The THUMP domain of the tRNA sulfurtransferase from Shewanella putrefaciens offers a binder little hydrophobic surface at this site. Its loops are rich in aspartates, with arginines close by, so an antibody must pair charges of both signs and replace the hydrogen bonds that these groups otherwise make with water. The structures and binding outcomes here are all computational predictions, not experimental measurements.

Target sequence: QAFGERLACIPGIAHVVQVDEYSFESVDDIYQQALPVYRDQIAGKTFCVRVKRTGDHDFNSIDVERYVGGGLNQFTDAIGVRLKNPDVTVNLEIDRDKLYMVTKR

Starting antibody Fv: VH: QVQLVQSGAEVKKPGASVKVSCKASGYTSTSYGIHWVRQAPGQGLEWMGRIYFRPGETKYAPRLQDRVTMTRDTSTSTVYMELSSLRSEDTAVYYCARRDISSEDYNLYWGQGTTVTVSS VL: DVVMTQSPLSLPVTLGQPASISCKSSQSLEDSDGDNFLNWFQQRPGQSPRRLIYEASNRVSGVPDRFSGSGSGTDFTLKISRVEAEDVGVYYCMQNLNMTYTFGQGTRLEIK

Folding the sequences together gives this model.
């Protein structure tokens, strides 16, 4: 598992958040890395997966959203997927072979 | 440089199987997947399927799914494509190909091709 | 299944003149991010294919700038602004939208 830690200032937010970087080989790798980050946050809640993708891939953003959303829905204690007004938005940013997720707020 | 080195040419009889290997070397970039594409003499390119090294997931072209099997050996960075119940129409050059998505190069790297001849 | 249709299938061109190859897909290759999952490949005689263009209009590193791609949705074009002798070969479009590849039939470019 690639290890990386970045601190970022998000526009409109007065606090610095931690954004971690991960490497992946497949859409399943993306899911496997998202699972521990979001498992506790979505427990007992509704969620949706939202992907921002940059780079040349054989998958599009919807492919990732469906794969990761399906895995999180099946293998966590989430109530389910809700595309409009979910309790939690699972944000995945993909740039080439790297995945970025906010891990501390 | 990324290199994909394929096993050598094969001559097979109808009804037999062939197993072609494709080894990645000379580059450590993460691959999105290894694709197999074949080209019959004088014809265009036909996608056969792909495999990811992790978790070994495959997807095959519907026309071939009953006869094709792809496997990998992560310790040697080698992928295998096996095609069973061969017939003359399977005579082709078989290529493996992979993407390098880690750099701005965005190249698709092809093996040198493996000629498989099916003749009675 | 996505069908990719190229025209022309045979393209004789005078050296130094432009060339244009059309590719049409049976369904839109544009995703929700506005990216078009369309690639162009060149196969010189006796060689493995090489990718020239990804995402409809972006040149792969090392590809001469006389090659350009354009189009979106279902209609795509590859242009060579000034054909050189080394450009002889077969050109294929290819879609990769649904994690599968589908190639067009190929366009044979020859110097007349």
């Amino acid at each position: 598992q690639a290890f990386g830690e970045r601190l970022a200032c998000i526009p409109g937010i007065a606090h610095v958040v931690q954004v971690d970087e991960y490497s992946f080989e497949s859409v399943d790798d993306i899911y496997q890395q998202a699972l521990p980050v979001y498992r506790d946050q979505i427990a007992g809640k509704t969620f949706c997966v939202r992907v921002k993708r940059t780079g040349d891939h054989d998958f599009n953003s919807i492919d990732v959203e469906r794969y990761v959303g399906g895995g999180l829905n099946q293998f966590t204690d989430a109530i389910g997927v809700r595309l409009k007004n979910p309790d939690v938005t699972v944000n995945l940013e993909i740039d080439r072979d790297k995945l970025y997720m906010v891990t501390k707020r | 440089q990324v290199q994909l080195v394929q096993s050598g040419a094969e001559v097979k009889k109808p009804g037999a199987s062939v197993k072609v290997s494709c080894k990645a070397s000379g580059y450590t970039s993460t691959s999105y997947g290894i694709h197999w594409v074949r080209q019959a003499p004088g014809q265009g390119l036909e996608w056969m399927g792909r495999i990811y090294f992790r978790p070994g997931e495959t997807k095959y072209a519907p026309r071939l799914q009953d006869r094709v099997t792809m496997t990998r050996d992560t310790s040697t960075s080698t992928v295998y494509m096996e095609l069973s119940s061969l017939r003359s129409e399977d005579t082709a050059v078989y290529y493996c190909a992979r993407r390098d998505i880690s750099s701005e190069d965005y190249n698709l790297y092809w093996g040198q091709g493996t000629t498989v001849t099916v003749s009675s | 299944d996505v069908v990719m249709t190229q025209s022309p299938l045979s393209l004789p061109v005078t050296l130094g003149q432009p060339a244009s190859i059309s590719c049409k897909s049976s369904q839109s290759l544009e995703d929700s991010d506005g990216d078009n999952f369309l690639n162009w490949f060149q196969q010189r005689p006796g060689q493995s294919p090489r990718r020239l263009i990804y995402e409809a209009s972006n040149r792969v590193s090392g590809v001469p700038d006389r090659f350009s791609g354009s189009g979106s949705g279902t209609d795509f074009t590859l242009k060579i602004s000034r054909v050189e002798a080394e450009d002889v070969g077969v050109y294929y479009c290819m879609q990769n939208l649904n994690m599968t590849y589908t190639f067009g039939q190929g366009t044979r470019l020859e110097i007349k």

Numbering is sequential along each chain, not by an antibody scheme. At the start, heavy-chain R99 forms salt bridges with target D56 and D58, and light-chain N96 and Y101 hydrogen-bond to that same D58. On one flank, light-chain CDR-L1 aspartates pair with target R53; on the other, heavy-chain I101 rests against target F24 and D97. Each candidate is made from, and compared with, the best design so far, called the parent.

Heavy-chain Y106K with light-chain S32T scores above the starting design and becomes the parent. In CDR-H3, the tyrosine lies against target D56 and R96, while the lysine keeps only D56. The CDR-L1 threonine touches target I62 just as the serine does, and heavy-chain H35 loses its hydrogen bond to target D58. A positive charge plausibly suits this acidic loop, although it forms no salt bridge and neither mutation is tested alone.

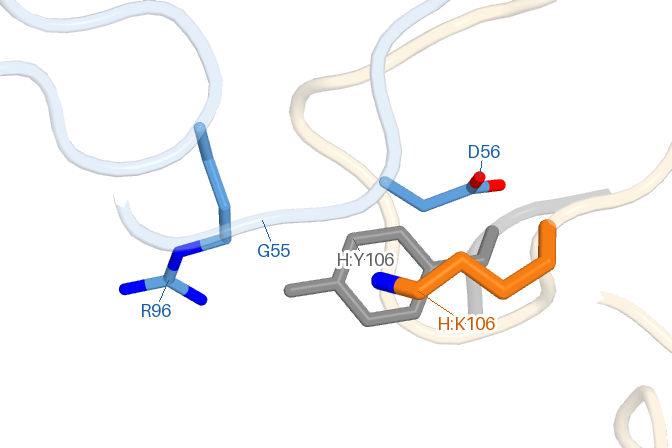
Heavy-chain Y106K near target G55, D56 and R96, with the old side chain gray, the new one orange and the target residues blue. Dashes in these pictures mark polar contacts in a single prediction; some don't hold up in repeat predictions, and the text doesn't count them.

Heavy-chain L108F with light-chain T32S scores about level with the parent, which stays. Neither residue at CDR-H3 position 108 makes a lasting target contact, and the restored serine still meets target I62. This hints that the lysine matters more than the threonine in the earlier gain, though L108F could mask an effect.

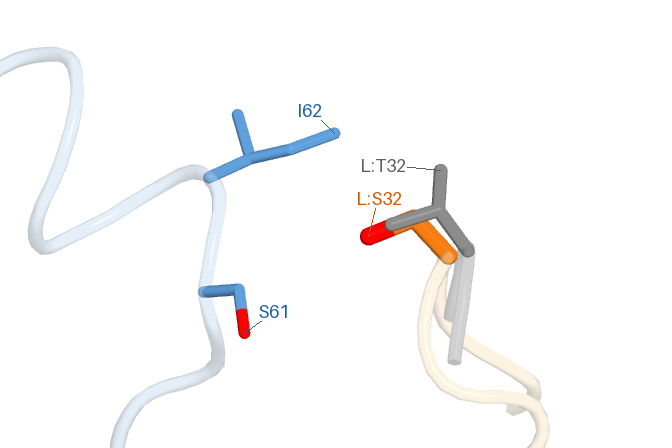
Light-chain T32S beside target S61 and I62.

Heavy-chain P55S/S102R with light-chain F37I is computed to be slightly favorable, and all three are carried forward. In CDR-H2, a proline lying against target D28 gives way to a serine that hydrogen-bonds to target E25, which heavy-chain Y52 and R54 now also engage. The other mutations thin their contacts: position 102 leaves target D97 and only grazes R96, and the isoleucine merely brushes target R53 and N60 where the phenylalanine covers F59 and N60. The polar gains around E25 may just outweigh those losses.

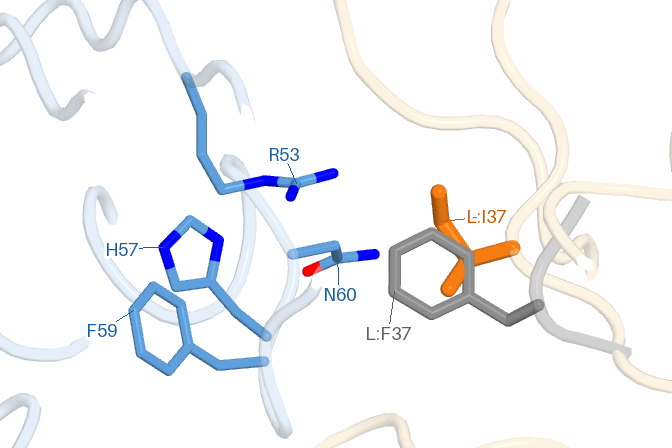
Light-chain F37I with target R53, H57, F59 and N60.

Light-chain D31I/I37Y scores far below the parent and is dropped. The parent's light-chain D31 forms a salt bridge with target R53 and hydrogen-bonds to the backbone of target S61 and I62, at the start of a helix, where a carboxylate is typically welcome. Isoleucine can do neither. That is a likely cost, but the model cannot place this candidate reliably, and the tyrosine's share is unknown.

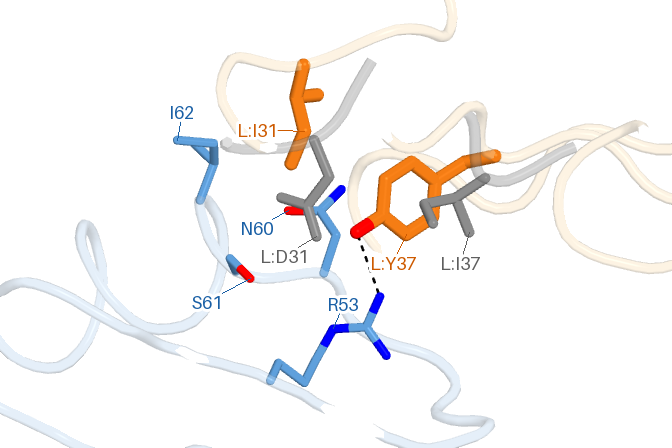
Light-chain D31I/I37Y with target R53, N60, S61 and I62.

Heavy-chain G33T/I101V is expected to reduce affinity, so the parent stands. Position 33 in CDR-H1 has no consistent target contact either way, and the valine keeps target D97 while adding H57 and R96. The trouble may be indirect: heavy-chain R99 loses its salt bridge to target D56, and target D58 exchanges heavy-chain H35 for heavy-chain R50 and Y52.

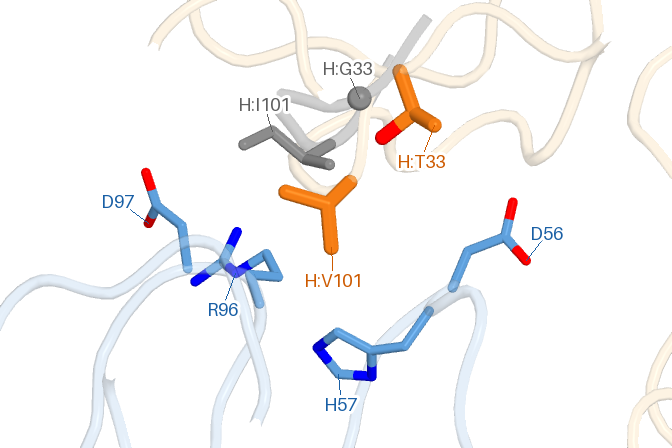
Heavy-chain G33T/I101V with target D56, H57, R96 and D97.

With heavy-chain S55Y/K106E and light-chain D31I, the antibody is much less likely to bind, by the model, and none of these is kept. The tyrosine gives up the serine's hydrogen bonds to target E25, and the glutamate sets a negative charge against target D56. The isoleucine touches target N60 and I62 but forfeits the R53 salt bridge and the hydrogen bonds to the helix. Any of the three could contribute.

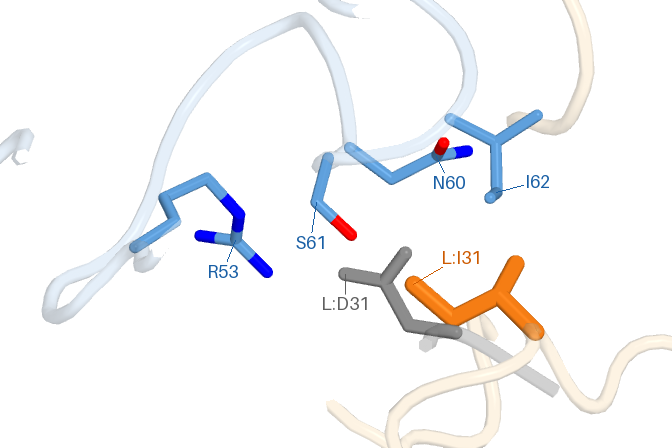
Light-chain D31I among target R53, N60, S61 and I62.

Heavy-chain R54G with light-chain I37F is expected to enhance affinity and gives the new parent. Glycine keeps the backbone hydrogen bond to target E25, suggesting that the arginine side chain is dispensable. The restored phenylalanine spreads over target R53, F59 and N60, and its flat ring probably fills that space better than a branched isoleucine. The hydrogen bond to target S61 passes from light-chain D31 to D33, and heavy-chain R99 regains the backbone of target D56. The credit cannot be divided between the two mutations.

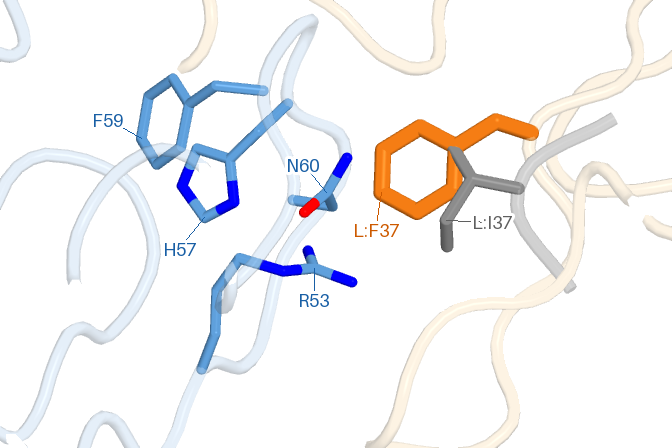
Light-chain I37F with target R53, H57, F59 and N60.

Heavy-chain I101F with light-chain D33E/N96R is computed to be strongly unfavorable and is set aside. The phenylalanine actually touches more of the target, adding E25, H57 and F59 to F24 and D97, but CDR-H2 loses its backbone hydrogen bonds to target E25, perhaps displaced by the ring. The longer glutamate leaves target S61 for the backbone of K52 and R53. In CDR-L3, the arginine loses the asparagine's hydrogen bond to target D58 and brings a like charge near target R53.

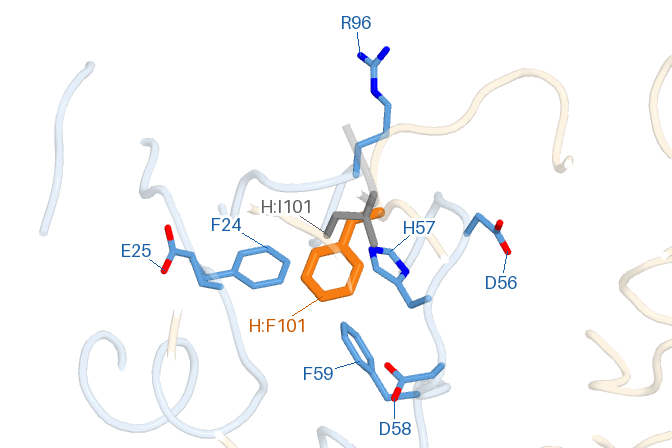
Heavy-chain I101F with target F24, E25, D56, H57, D58, F59 and R96.

Heavy-chain F53K with light-chain N96R scores far below the parent and is discarded. Heavy-chain position 53 only skims target E25 with either side chain. The arginine gains a salt bridge to target D56, yet again sacrifices the hydrogen bond to D58 and approaches target R53. Being common to two large losses makes N96R the main suspect, though it is never tested alone.

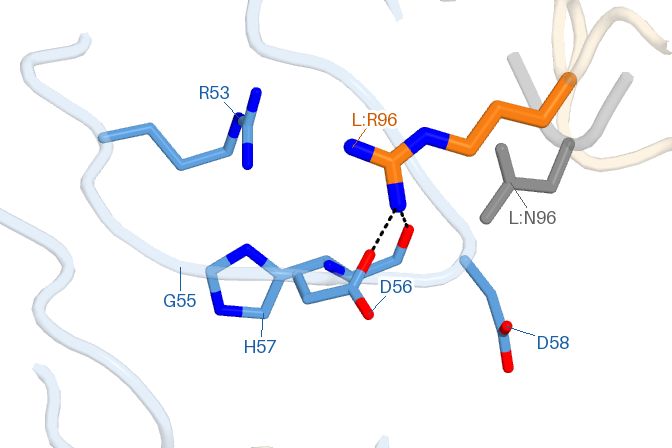
Light-chain N96R with target R53, G55, D56, H57 and D58.

Light-chain D33Y/L97V is predicted to reduce affinity sharply, leaving the parent in place. In the parent, the aspartate hydrogen-bonds to target S61, and the leucine lies against target N60 while pairing with its backbone. A bulky ring might not fit the first site, and a β-branched valine might disturb the second, but there is no trustworthy model of the new complex to check this against.

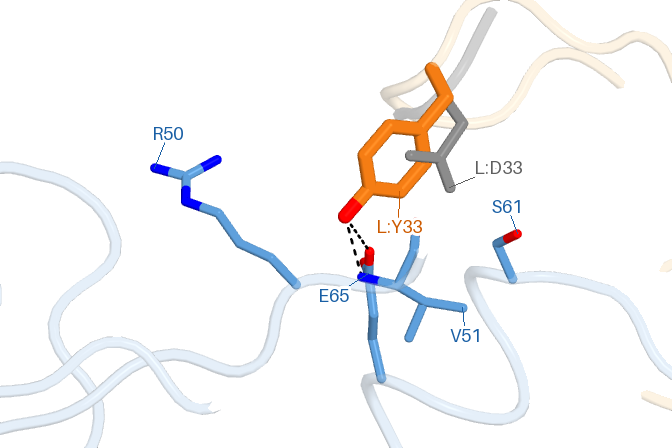
Light-chain D33Y, with the old binder laid onto the new pose, near target R50, V51, S61 and E65.

By the model, heavy-chain E57D/I101V/K106D is far less likely to bind, and it is not retained. The parent's glutamate hydrogen-bonds to target S26 close to D28, its isoleucine contacts target F24 and D97, and its lysine sits against target D56. All three are shortened, and the binding geometry becomes uncertain. Repulsion between position 106 and target D56 is a reasonable guess, consistent with the candidate carrying K106E.

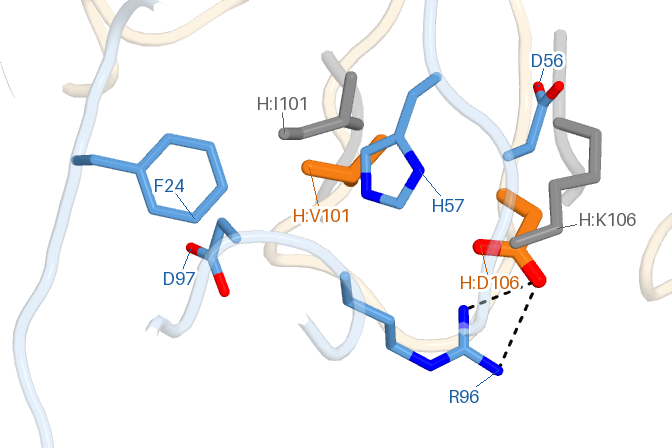
Heavy-chain I101V/K106D with target F24, D56, H57, R96 and D97.

Heavy-chain S31A/S55G with light-chain L97T is computed to be unfavorable and is passed over. Heavy-chain position 31 hardly reaches the target before or after. Glycine keeps the backbone hydrogen bond to target E25 but lacks the serine's hydroxyl, while the threonine loses the leucine's backbone bonds to target N60 and only brushes N60 and D63. Heavy-chain R99 also yields its salt bridge with target D58 to heavy-chain R50. Loosening on both flanks probably explains the decline.

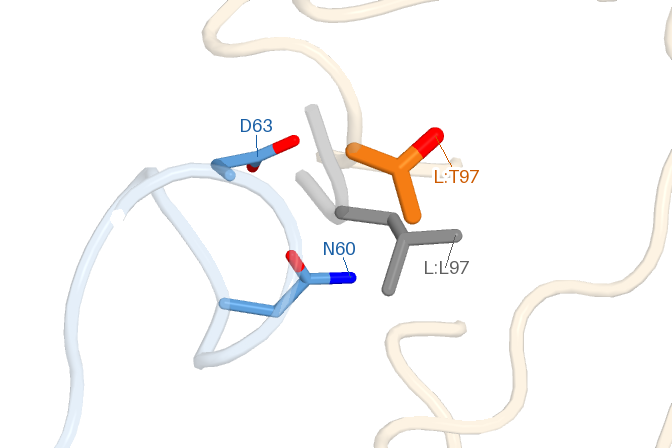
Light-chain L97T beside target N60 and D63.

Heavy-chain I101W with light-chain M99N scores far below the parent and goes no further. The isoleucine fits against target F24 and D97, while the methionine contacts target F59 and D63 and pairs with the backbone of D58. Tryptophan may be too large for the first role and asparagine too short and polar for the second, but the model settles on no dependable arrangement that would show it.

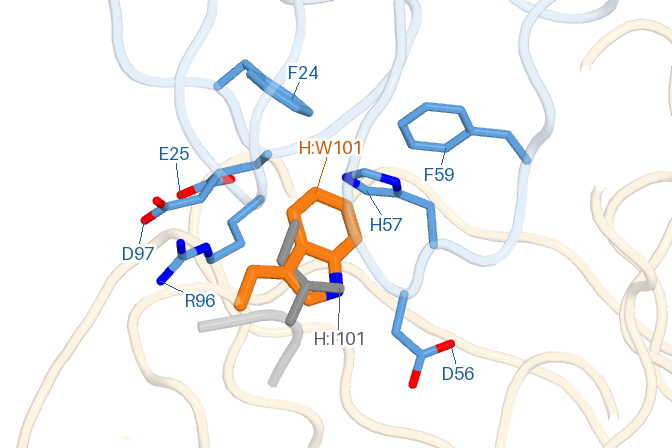
Heavy-chain I101W with target F24, E25, D56, H57, F59, R96 and D97.

Heavy-chain S31N/Y52T with light-chain Y101R is expected to reduce affinity greatly, and the parent is kept. The serine is peripheral, but heavy-chain Y52 covers target E25 and S26, and light-chain Y101 both lies against target D58 and hydrogen-bonds to it. The new contacts cannot be read with confidence. Presumably, even an attractive charge does not make up for the shape of the lost tyrosines.

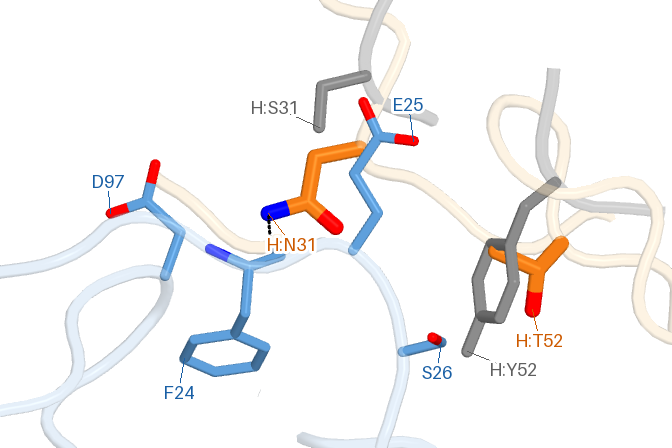
Heavy-chain S31N/Y52T with target F24, E25, S26 and D97.

The best design overall carries heavy-chain R54G/P55S/S102R/Y106K and light-chain S32T, with light-chain F37 back as it began. It scores far above the starting design, and its predicted interface is moderately confident.

Final sequence: VH: QVQLVQSGAEVKKPGASVKVSCKASGYTSTSYGIHWVRQAPGQGLEWMGRIYFGSGETKYAPRLQDRVTMTRDTSTSTVYMELSSLRSEDTAVYYCARRDIRSEDKNLYWGQGTTVTVSS VL: DVVMTQSPLSLPVTLGQPASISCKSSQSLEDTDGDNFLNWFQQRPGQSPRRLIYEASNRVSGVPDRFSGSGSGTDFTLKISRVEAEDVGVYYCMQNLNMTYTFGQGTRLEIK

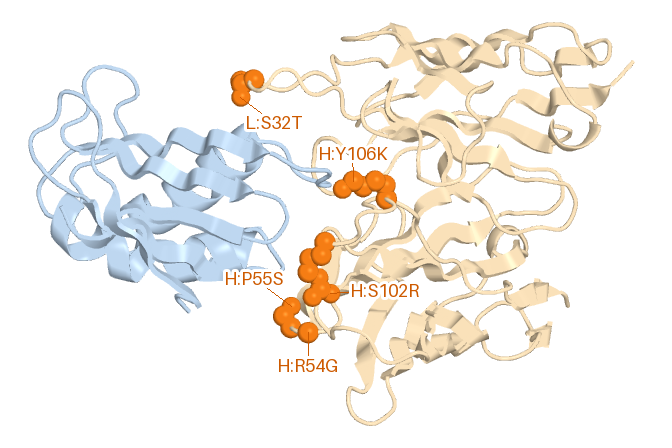
The whole final complex, with the target pale blue, the binder pale orange and the side chains that differ from the start as orange spheres.

The predictions favor a binder that surrounds target D56 and D58 with positive charge and well-placed hydrogen bonds: heavy-chain R99 and K106, and light-chain R51, N96 and Y101. Around target R53 and S61 the preferred charge reverses, with light-chain aspartates at 31, 33 and 35. Light-chain F37, L97 and M99 supply nonpolar packing along target F59 and N60, the latter two also pairing with the target backbone. On the other flank, the favored heavy chain offers Y52, a small G54 and the hydroxyl of S55 to target E25, and a medium-sized isoleucine at 101 to target F24 and D97.

Because the mutations come in groups, the warnings are inferences. The predictions argue against an acid at heavy-chain 106, an arginine at light-chain 96 or 101, replacing light-chain D31 or D33, and either shrinking or enlarging heavy-chain I101. They favor charges matched to their immediate neighbours, with the existing hydrogen bonds intact, over extra contact gained through bulk.